# Binder mutations at the surface of a bacterial ChrR-like cupin domain

The target is a bacterial ChrR-like cupin domain-containing protein.

Target sequence: MGQLDAARTVARFDDPGFIRTEMDGLSDAQVWWKNISFDKTTGRGSYLMKMAPGTRSNPHTHTGTEEFFVLEEDLTDHDGFSYRSGDFVSLAAGSSHFSRTKTGCLLVVTHHGATKAIDESEL

Starting minibinder sequence: DRERRRRWRALRRELQDLGEEIARAGGDDPDEDSGRFFAMIAQFAPPGAVELLERAVALARRVLEERR

A model of the two together, with the target as the first chain:
Amino acid sequence: MGQLDAARTVARFDDPGFIRTEMDGLSDAQVWWKNISFDKTTGRGSYLMKMAPGTRSNPHTHTGTEEFFVLEEDLTDHDGFSYRSGDFVSLAAGSSHFSRTKTGCLLVVTHHGATKAIDESEL
Amino acid sequence: DRERRRRWRALRRELQDLGEEIARAGGDDPDEDSGRFFAMIAQFAPPGAVELLERAVALARRVLEERR
Repeated sequence: MGQLDAARTVARFDDPGFIRTEMDGLSDAQVWWKNISFDKTTGRGSYLMKMAPGTRSNPHTHTGTEEFFVLEEDLTDHDGFSYRSGDFVSLAAGSSHFSRTKTGCLLVVTHHGATKAIDESEL
Repeated sequence: DRERRRRWRALRRELQDLGEEIARAGGDDPDEDSGRFFAMIAQFAPPGAVELLERAVALARRVLEERR
């Protein structure tokens, strides 16, 4: 195996095999993800995320910059800002939000630090 | 219902913490990410869904115990 082959990971947005969030009969059927480079030991890296119609994330703070690219809209933040397909977004460390989709969305998400759950009253 | 929402918030924080502990403990097969699974439930559980989070926390604790 060549050095580049061993270093390469490819995730395609049209793959039928997005991983559902399901374990031992417990399921979050609202989101699926497919890893690209997310490393659980560092909390850094990227993955593809698909959100089902009607999905809402819960309020959280970004401890490191979070970046995402919107492959398929819609996606709207709690403050009313609506993202469109093709947007590339940076949310600075210390920023807080939640977001929702009405019709579903597909994102590439990159973490530069863990998120922290917060109460909605902190927004 | 304020008491239910308070319980929901506490469980969500606990679940996120457990997911982080599970990730650090390791023990997943190469194509599994149990810590991520629980983090995603915490991130997307509908507000007030106490029973969902109670089940998720119980499962996360069992997973963590199996890895210690």

All structures and outcomes are computed rather than measured, with each effect judged by comparing predicted interfaces.

1. R to K at position 12 with E to S at position 32 of the binder is predicted to be strongly unfavorable for binding. In the starting design, R12 of helix 1 hydrogen-bonds to the target backbone at N58, P59 and I118, while the loop residue E32 only grazes target K40. The candidate cannot be placed reliably. Lysine may be unable to reproduce arginine's spread of hydrogen bonds, but the two mutations are not separated. The starting design remains the parent.

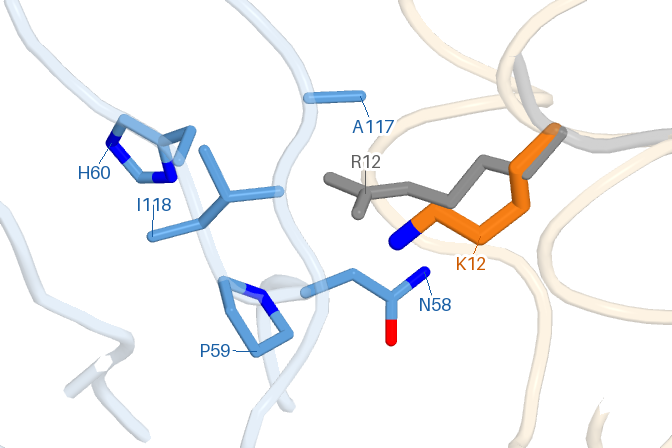
R to K at position 12, laid onto the parent's pose near target N58, P59, A117 and I118, with the old side chain gray, the new one orange and target residues blue. The close-ups each come from a single predicted structure, whose polar contacts are dashed; some don't hold up in repeat predictions, and the text doesn't count them.

2. With F to Q at position 37, the binder is predicted to bind the target more avidly. On helix 2, F37 rests against target T21, E22, M23 and L26. Glutamine keeps the M23 contact and hydrogen-bonds to target W33 and the backbone of R20 and E22, while binder I41 also comes to touch M23. This site appears to reward an amide, which can pair with polar groups that a phenyl ring leaves unsatisfied. The candidate becomes the parent.

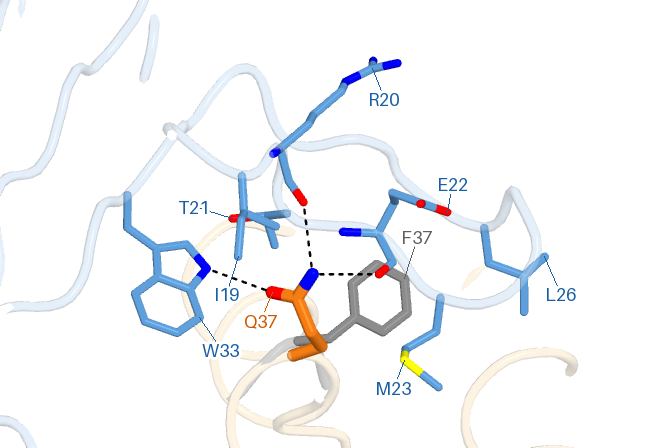
F to Q at position 37, with target R20, T21, E22, M23, L26 and W33.

3. For binding to the target, Q to R at position 16 with L to F at position 59 is computed to be very harmful. The parent's Q16, in helix 1, hydrogen-bonds to the target backbone at T115 and A117, and its L59, in helix 3, lies against target M23 and D24. No dependable binding mode emerges. Either larger side chain could crowd its site, and neither is kept.

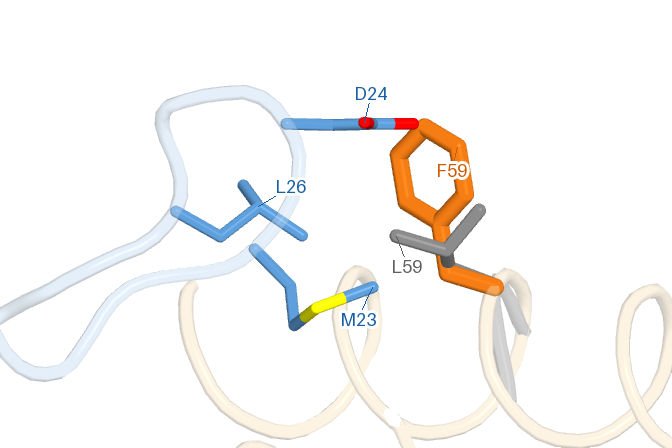
L to F at position 59, laid onto the parent's pose beside target M23, D24 and L26.

4. Applied to this binder, F to Y at position 38 is predicted to be detrimental to binding. F38, in helix 2, sits against target M23, whereas the tyrosine candidate has no well-defined placement. The added hydroxyl may be costly to bury beside a methionine, and phenylalanine stays.

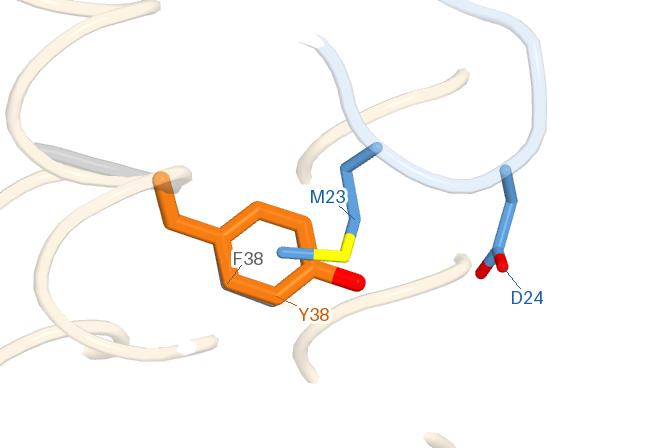
F to Y at position 38, with target M23 and D24.

5. F to E at position 44 is modelled as highly unfavorable for binding. From the end of helix 2, F44 nestles among target V31, M49, T55, R56 and S57. With glutamate the complex is uncertain, probably because a charged group cannot replace an aromatic ring in this partly hydrophobic pocket. The parent is unchanged.

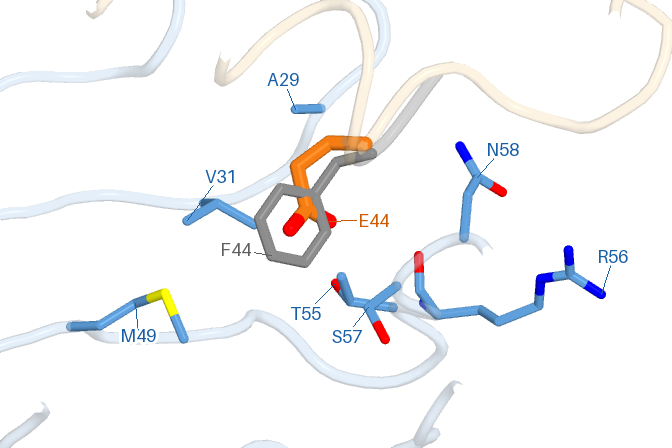
F to E at position 44, laid onto the parent's pose among target V31, M49, T55, R56 and S57.

6. With L to M at position 52, the binder is expected to bind less avidly. L52 in helix 3 makes a nonpolar contact with target L26. Methionine is also hydrophobic, yet the candidate finds no reliable position, which suggests that leucine's branched shape matters here. Leucine is retained.

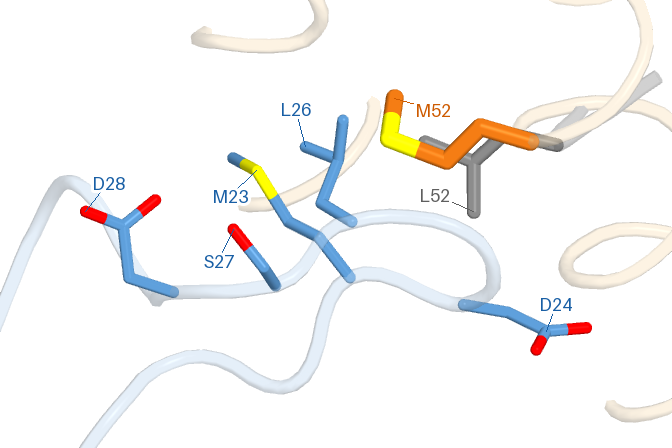
L to M at position 52, with target L26, S27 and D28.

7. For binding to the target, D to Q at position 33 is predicted to be severely harmful. D33, early in helix 2, touches target W33 and K40; the contacts of glutamine cannot be assigned with confidence. Losing a negative charge near the lysine may contribute, but the parent's contacts do not explain so large an effect. The mutation is dropped.

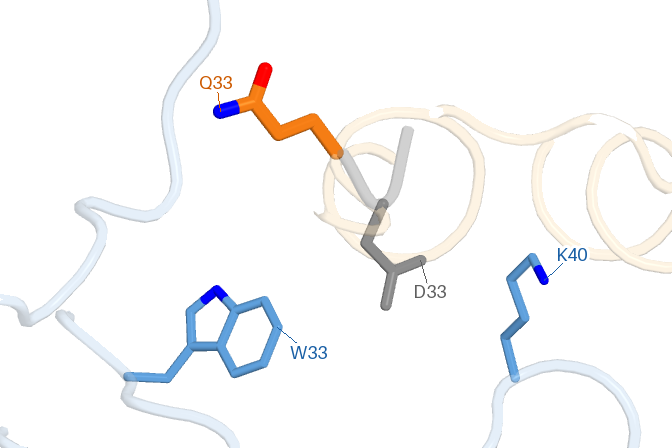
D to Q at position 33, with target W33 and K40.

8. In this binder, P to D at position 47 is predicted to be highly detrimental to binding. P47, in the loop after helix 2, only brushes target R56 and N58, yet the candidate has no trustworthy bound structure. Such light contact does not account for the loss, although proline's rigidity may help shape the loop. Proline stays.

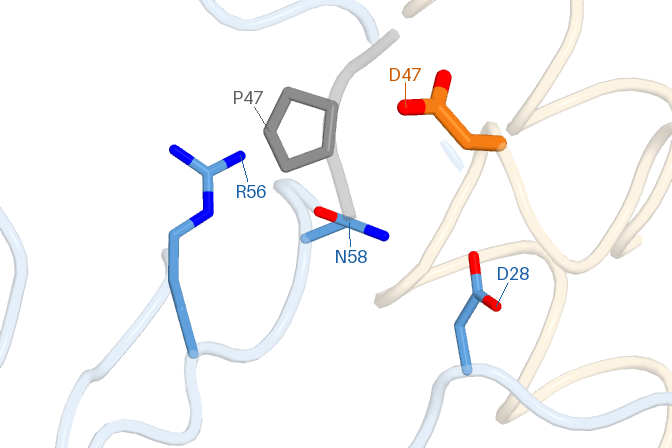
P to D at position 47, laid onto the parent's pose near target D28, R56 and N58.

9. R to Y at position 12 with Q to Y at position 43 is computed to be strongly unfavorable for binding. The parent's R12 and Q43 both hydrogen-bond to target N58, and Q43, in helix 2, also bonds to target H60. The candidate's placement is unresolved. Bulky rings may fit this polar network poorly, though the loss cannot be assigned to either alone. Both are discarded.

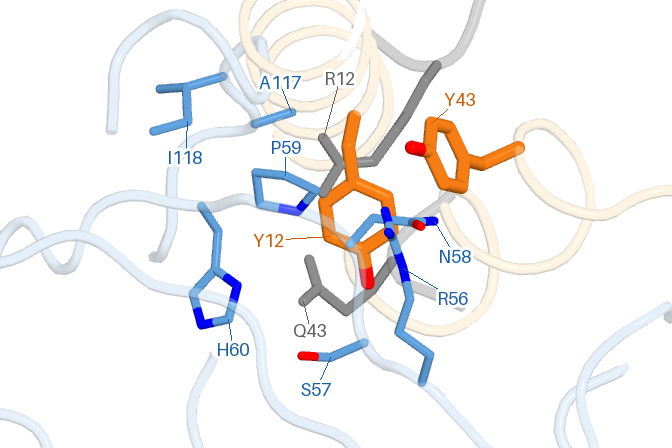
R to Y at position 12 and Q to Y at position 43, laid onto the parent's pose near target N58, P59, H60 and I118.

10. With Q to E at position 16 and Q to K at position 43, the modelled binder may well bind less avidly. Unlike Q16, E16 has no lasting target contact, perhaps because a carboxylate cannot donate hydrogen bonds to the backbone. K43 keeps a main-chain bond to target N58 but does not engage H60. The binder shifts: its Q37 gains contacts with target V31, W32 and W33, while its R9 loses the salt bridge to target D119 and its R12 the bond to target P59. The parent stands.

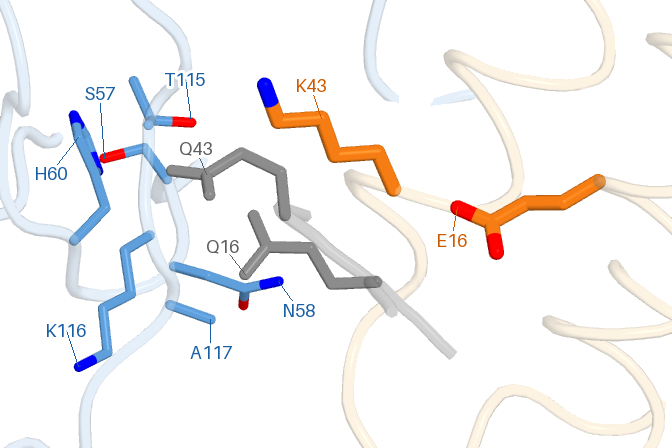
Q to E at position 16 and Q to K at position 43, with target N58, H60, T115, K116 and A117.

11. For binding to the target, Q to F at position 16 with A to D at position 23 is expected to be very harmful. Both sites are on helix 1, where Q16 bonds to the target strand at T115 and A117, and A23 leans on target K40. No convincing complex results. Phenylalanine cannot supply the amide's hydrogen bonds, but the aspartate may share responsibility. Neither is carried forward.

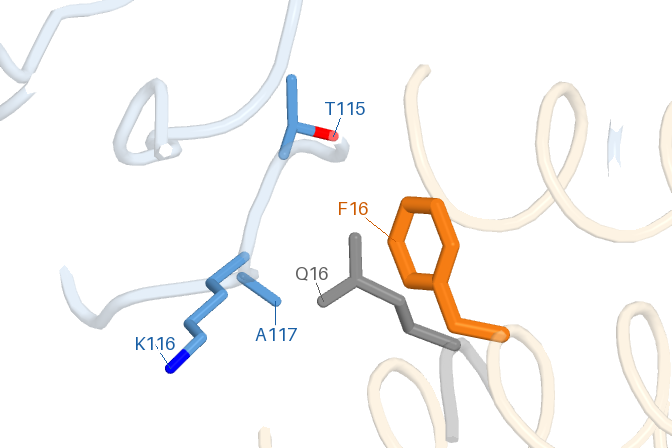
Q to F at position 16, with target T115, K116 and A117.

12. Applied to the parent, L to R at position 52 is predicted to be severely detrimental to binding. A long, charged side chain replaces the leucine that meets target L26, and the binder's position becomes uncertain. The penalty exceeds that for methionine, consistent with a site that prefers both nonpolar character and leucine's shape. L52 remains.

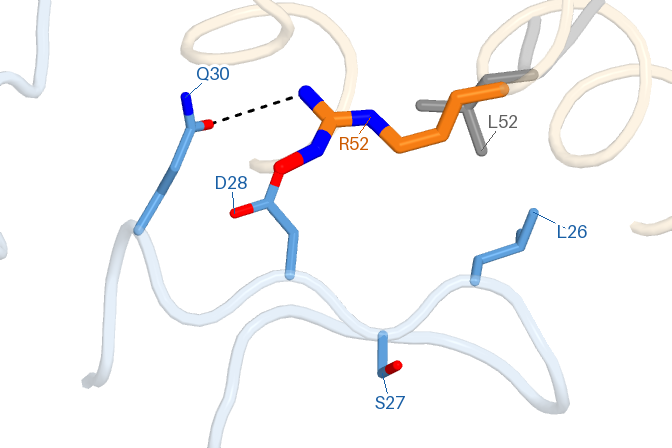
L to R at position 52, with target L26, S27, D28 and Q30.

13. R to L at position 12 with Q to H at position 43 is predicted to be highly unfavorable for binding. Leucine has no side-chain donors for the target backbone that R12 engages, and histidine may not match the reach of Q43 toward target N58 and H60. These remain inferences, since the mutations come together and yield no reliable structure of the complex. The pair is set aside.

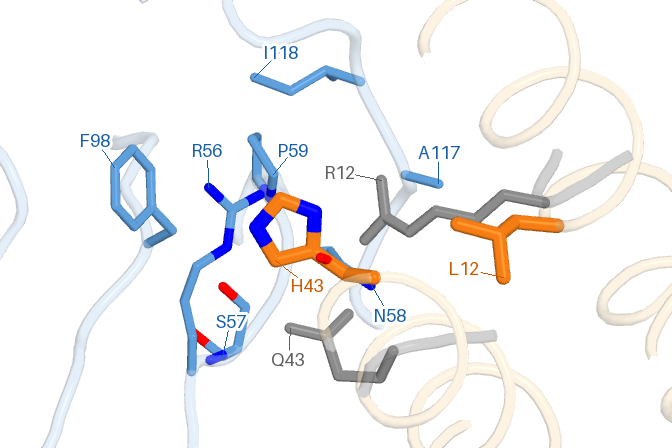
R to L at position 12 and Q to H at position 43, laid onto the parent's pose near target S57, N58, P59 and I118.

14. With A to G at both positions 42 and 49, the binder is predicted to bind far less avidly. A42 in helix 2 bonds to target N58 through its backbone, while the loop residue A49 has no persistent target contact. Glycine retains the same backbone groups, so the contacts alone do not explain why the candidate lacks a settled placement. Added flexibility in the helix or loop is a possible cause. Both alanines stay.

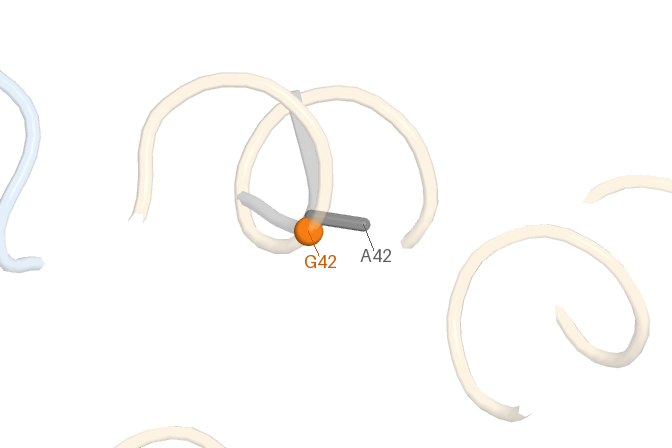
A to G at position 42, laid onto the parent's pose, with no target residue near enough to be drawn.

15. For binding to the target, D to H at position 33 is computed to be harmful. Where D33 touches target W33 and K40, histidine instead contacts and hydrogen-bonds to target D24, and binder D28 comes to rest against target K40. The new bond apparently does not repay what is lost. As with glutamine, removing the negative charge may matter, and aspartate is kept.

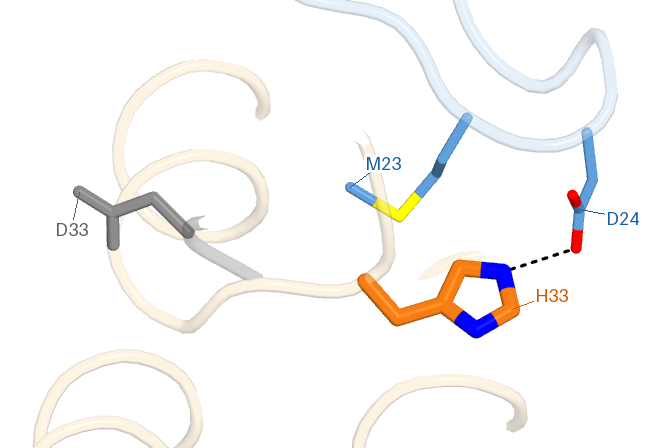
D to H at position 33, with the parent laid onto the candidate's pose beside target M23 and D24.

16. Applied to this binder, E to D at position 32 is predicted to be highly beneficial for binding. E32 scarcely reaches target K40, whereas D32 hydrogen-bonds to it through the main chain, as binder G26 and D29 now also do. Binder D33 gives up its contact with that lysine, and binder S34 gains one with target M23. Because the charge is unchanged, the shorter side chain probably acts by letting the loop gather its carbonyls around the lysine's amino group. This candidate becomes the parent.

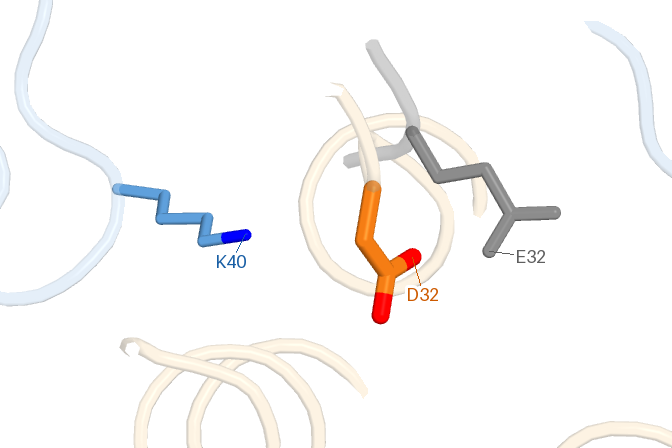
E to D at position 32, with target K40.

17. R to I at position 12 is modelled as strongly unfavorable for binding. Arginine's bonds to the target backbone at N58, P59 and I118 give way to glancing contact with N58 and A117. Binder M40 gains a contact with target W33, but binder G26, S34 and I41 lose theirs with target K40, M23 and E22, respectively. This single mutation isolates position 12 and suggests that it needs arginine's length and hydrogen-bond donors. R12 is retained.

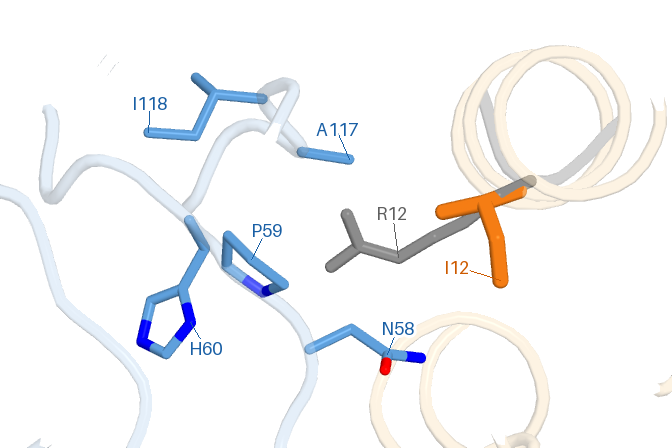
R to I at position 12, with target N58, P59, A117 and I118.

18. With G to E at position 27 and I to K at position 41, the binder is expected to bind much less avidly. The parent's loop residue G27 skims target K40 and T41, and its I41, in helix 2, lies against target E22 and M23. The candidate's binding mode is undetermined. Burying a lysine or disturbing the loop could each be responsible, and neither mutation is adopted.

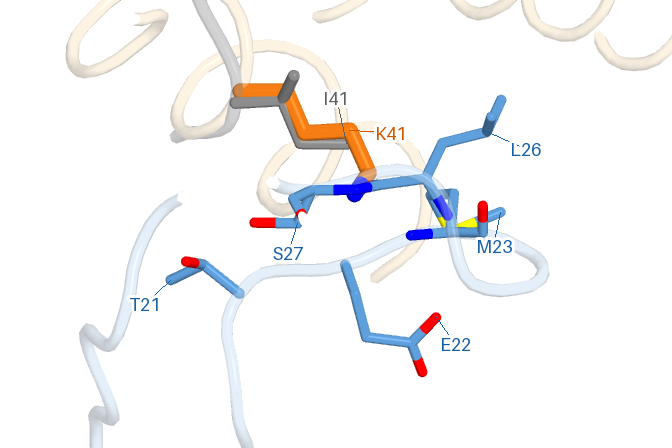
I to K at position 41, laid onto the parent's pose near target T21, E22, M23 and L26.

19. For binding to the target, G to S at position 26 with G to A at position 27 is predicted to be beneficial. At the end of helix 1, S26 keeps the backbone bond to target K40 and adds one from its hydroxyl. A27, like glycine, only grazes target K40 and T41, and binder R12 loses its bond to the backbone of target N58. The gain may reflect the new bond, a stiffer backbone or both, so neither mutation can be credited alone. Both are kept.

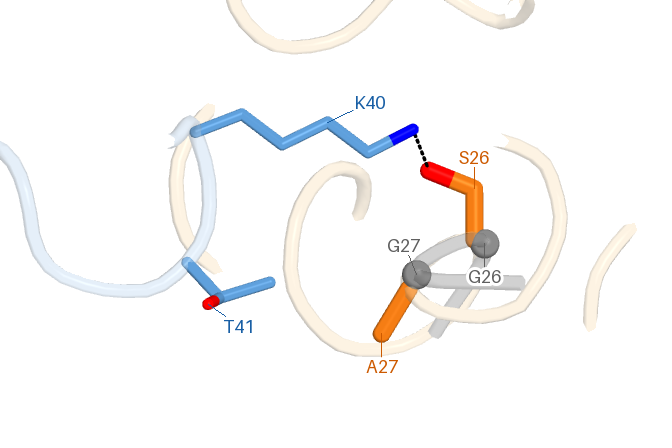
G to S at position 26 and G to A at position 27, with target K40 and T41.

The best design overall is candidate 19, which carries S26, A27, D32 and Q37. Its interface is modelled with confidence, and it is predicted to bind far better than the starting design.

Final sequence: DRERRRRWRALRRELQDLGEEIARASADDPDDDSGRQFAMIAQFAPPGAVELLERAVALARRVLEERR

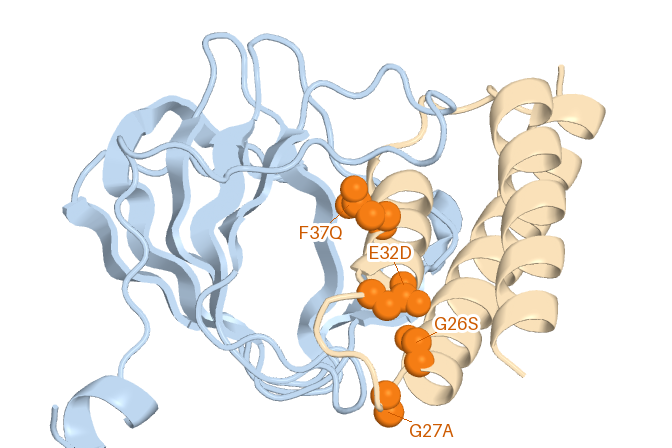
The whole final complex, with the target pale blue, the binder pale orange and side chains that differ from the start shown as orange spheres.

The predictions favor a binder that offers polar side chains to the target's exposed backbone: arginine at position 12 for target P59 and I118, and glutamine at position 37 for target R20 and E22, with a further bond to W33. Glutamines at positions 16 and 43 appear to serve likewise, the first at target T115 and A117 and the second at N58 and the H60 side chain, although neither is varied alone. Around target K40, the favored arrangement is aspartate at binder positions 32 and 33, with serine and alanine together at 26 and 27.

The favored nonpolar contacts are binder F44 in the pocket by target V31 and M49, F38 against target M23, and L52 against target L26, with binder M40, I41 and L59 extending this surface. The predictions argue against charge at positions 44 and 52, against even the conservative tyrosine at 38 or methionine at 52, and against paired glycines at 42 and 49. They also favor keeping proline at 47, which, like position 32, suggests that a loop side chain can matter greatly while making little contact with the target itself.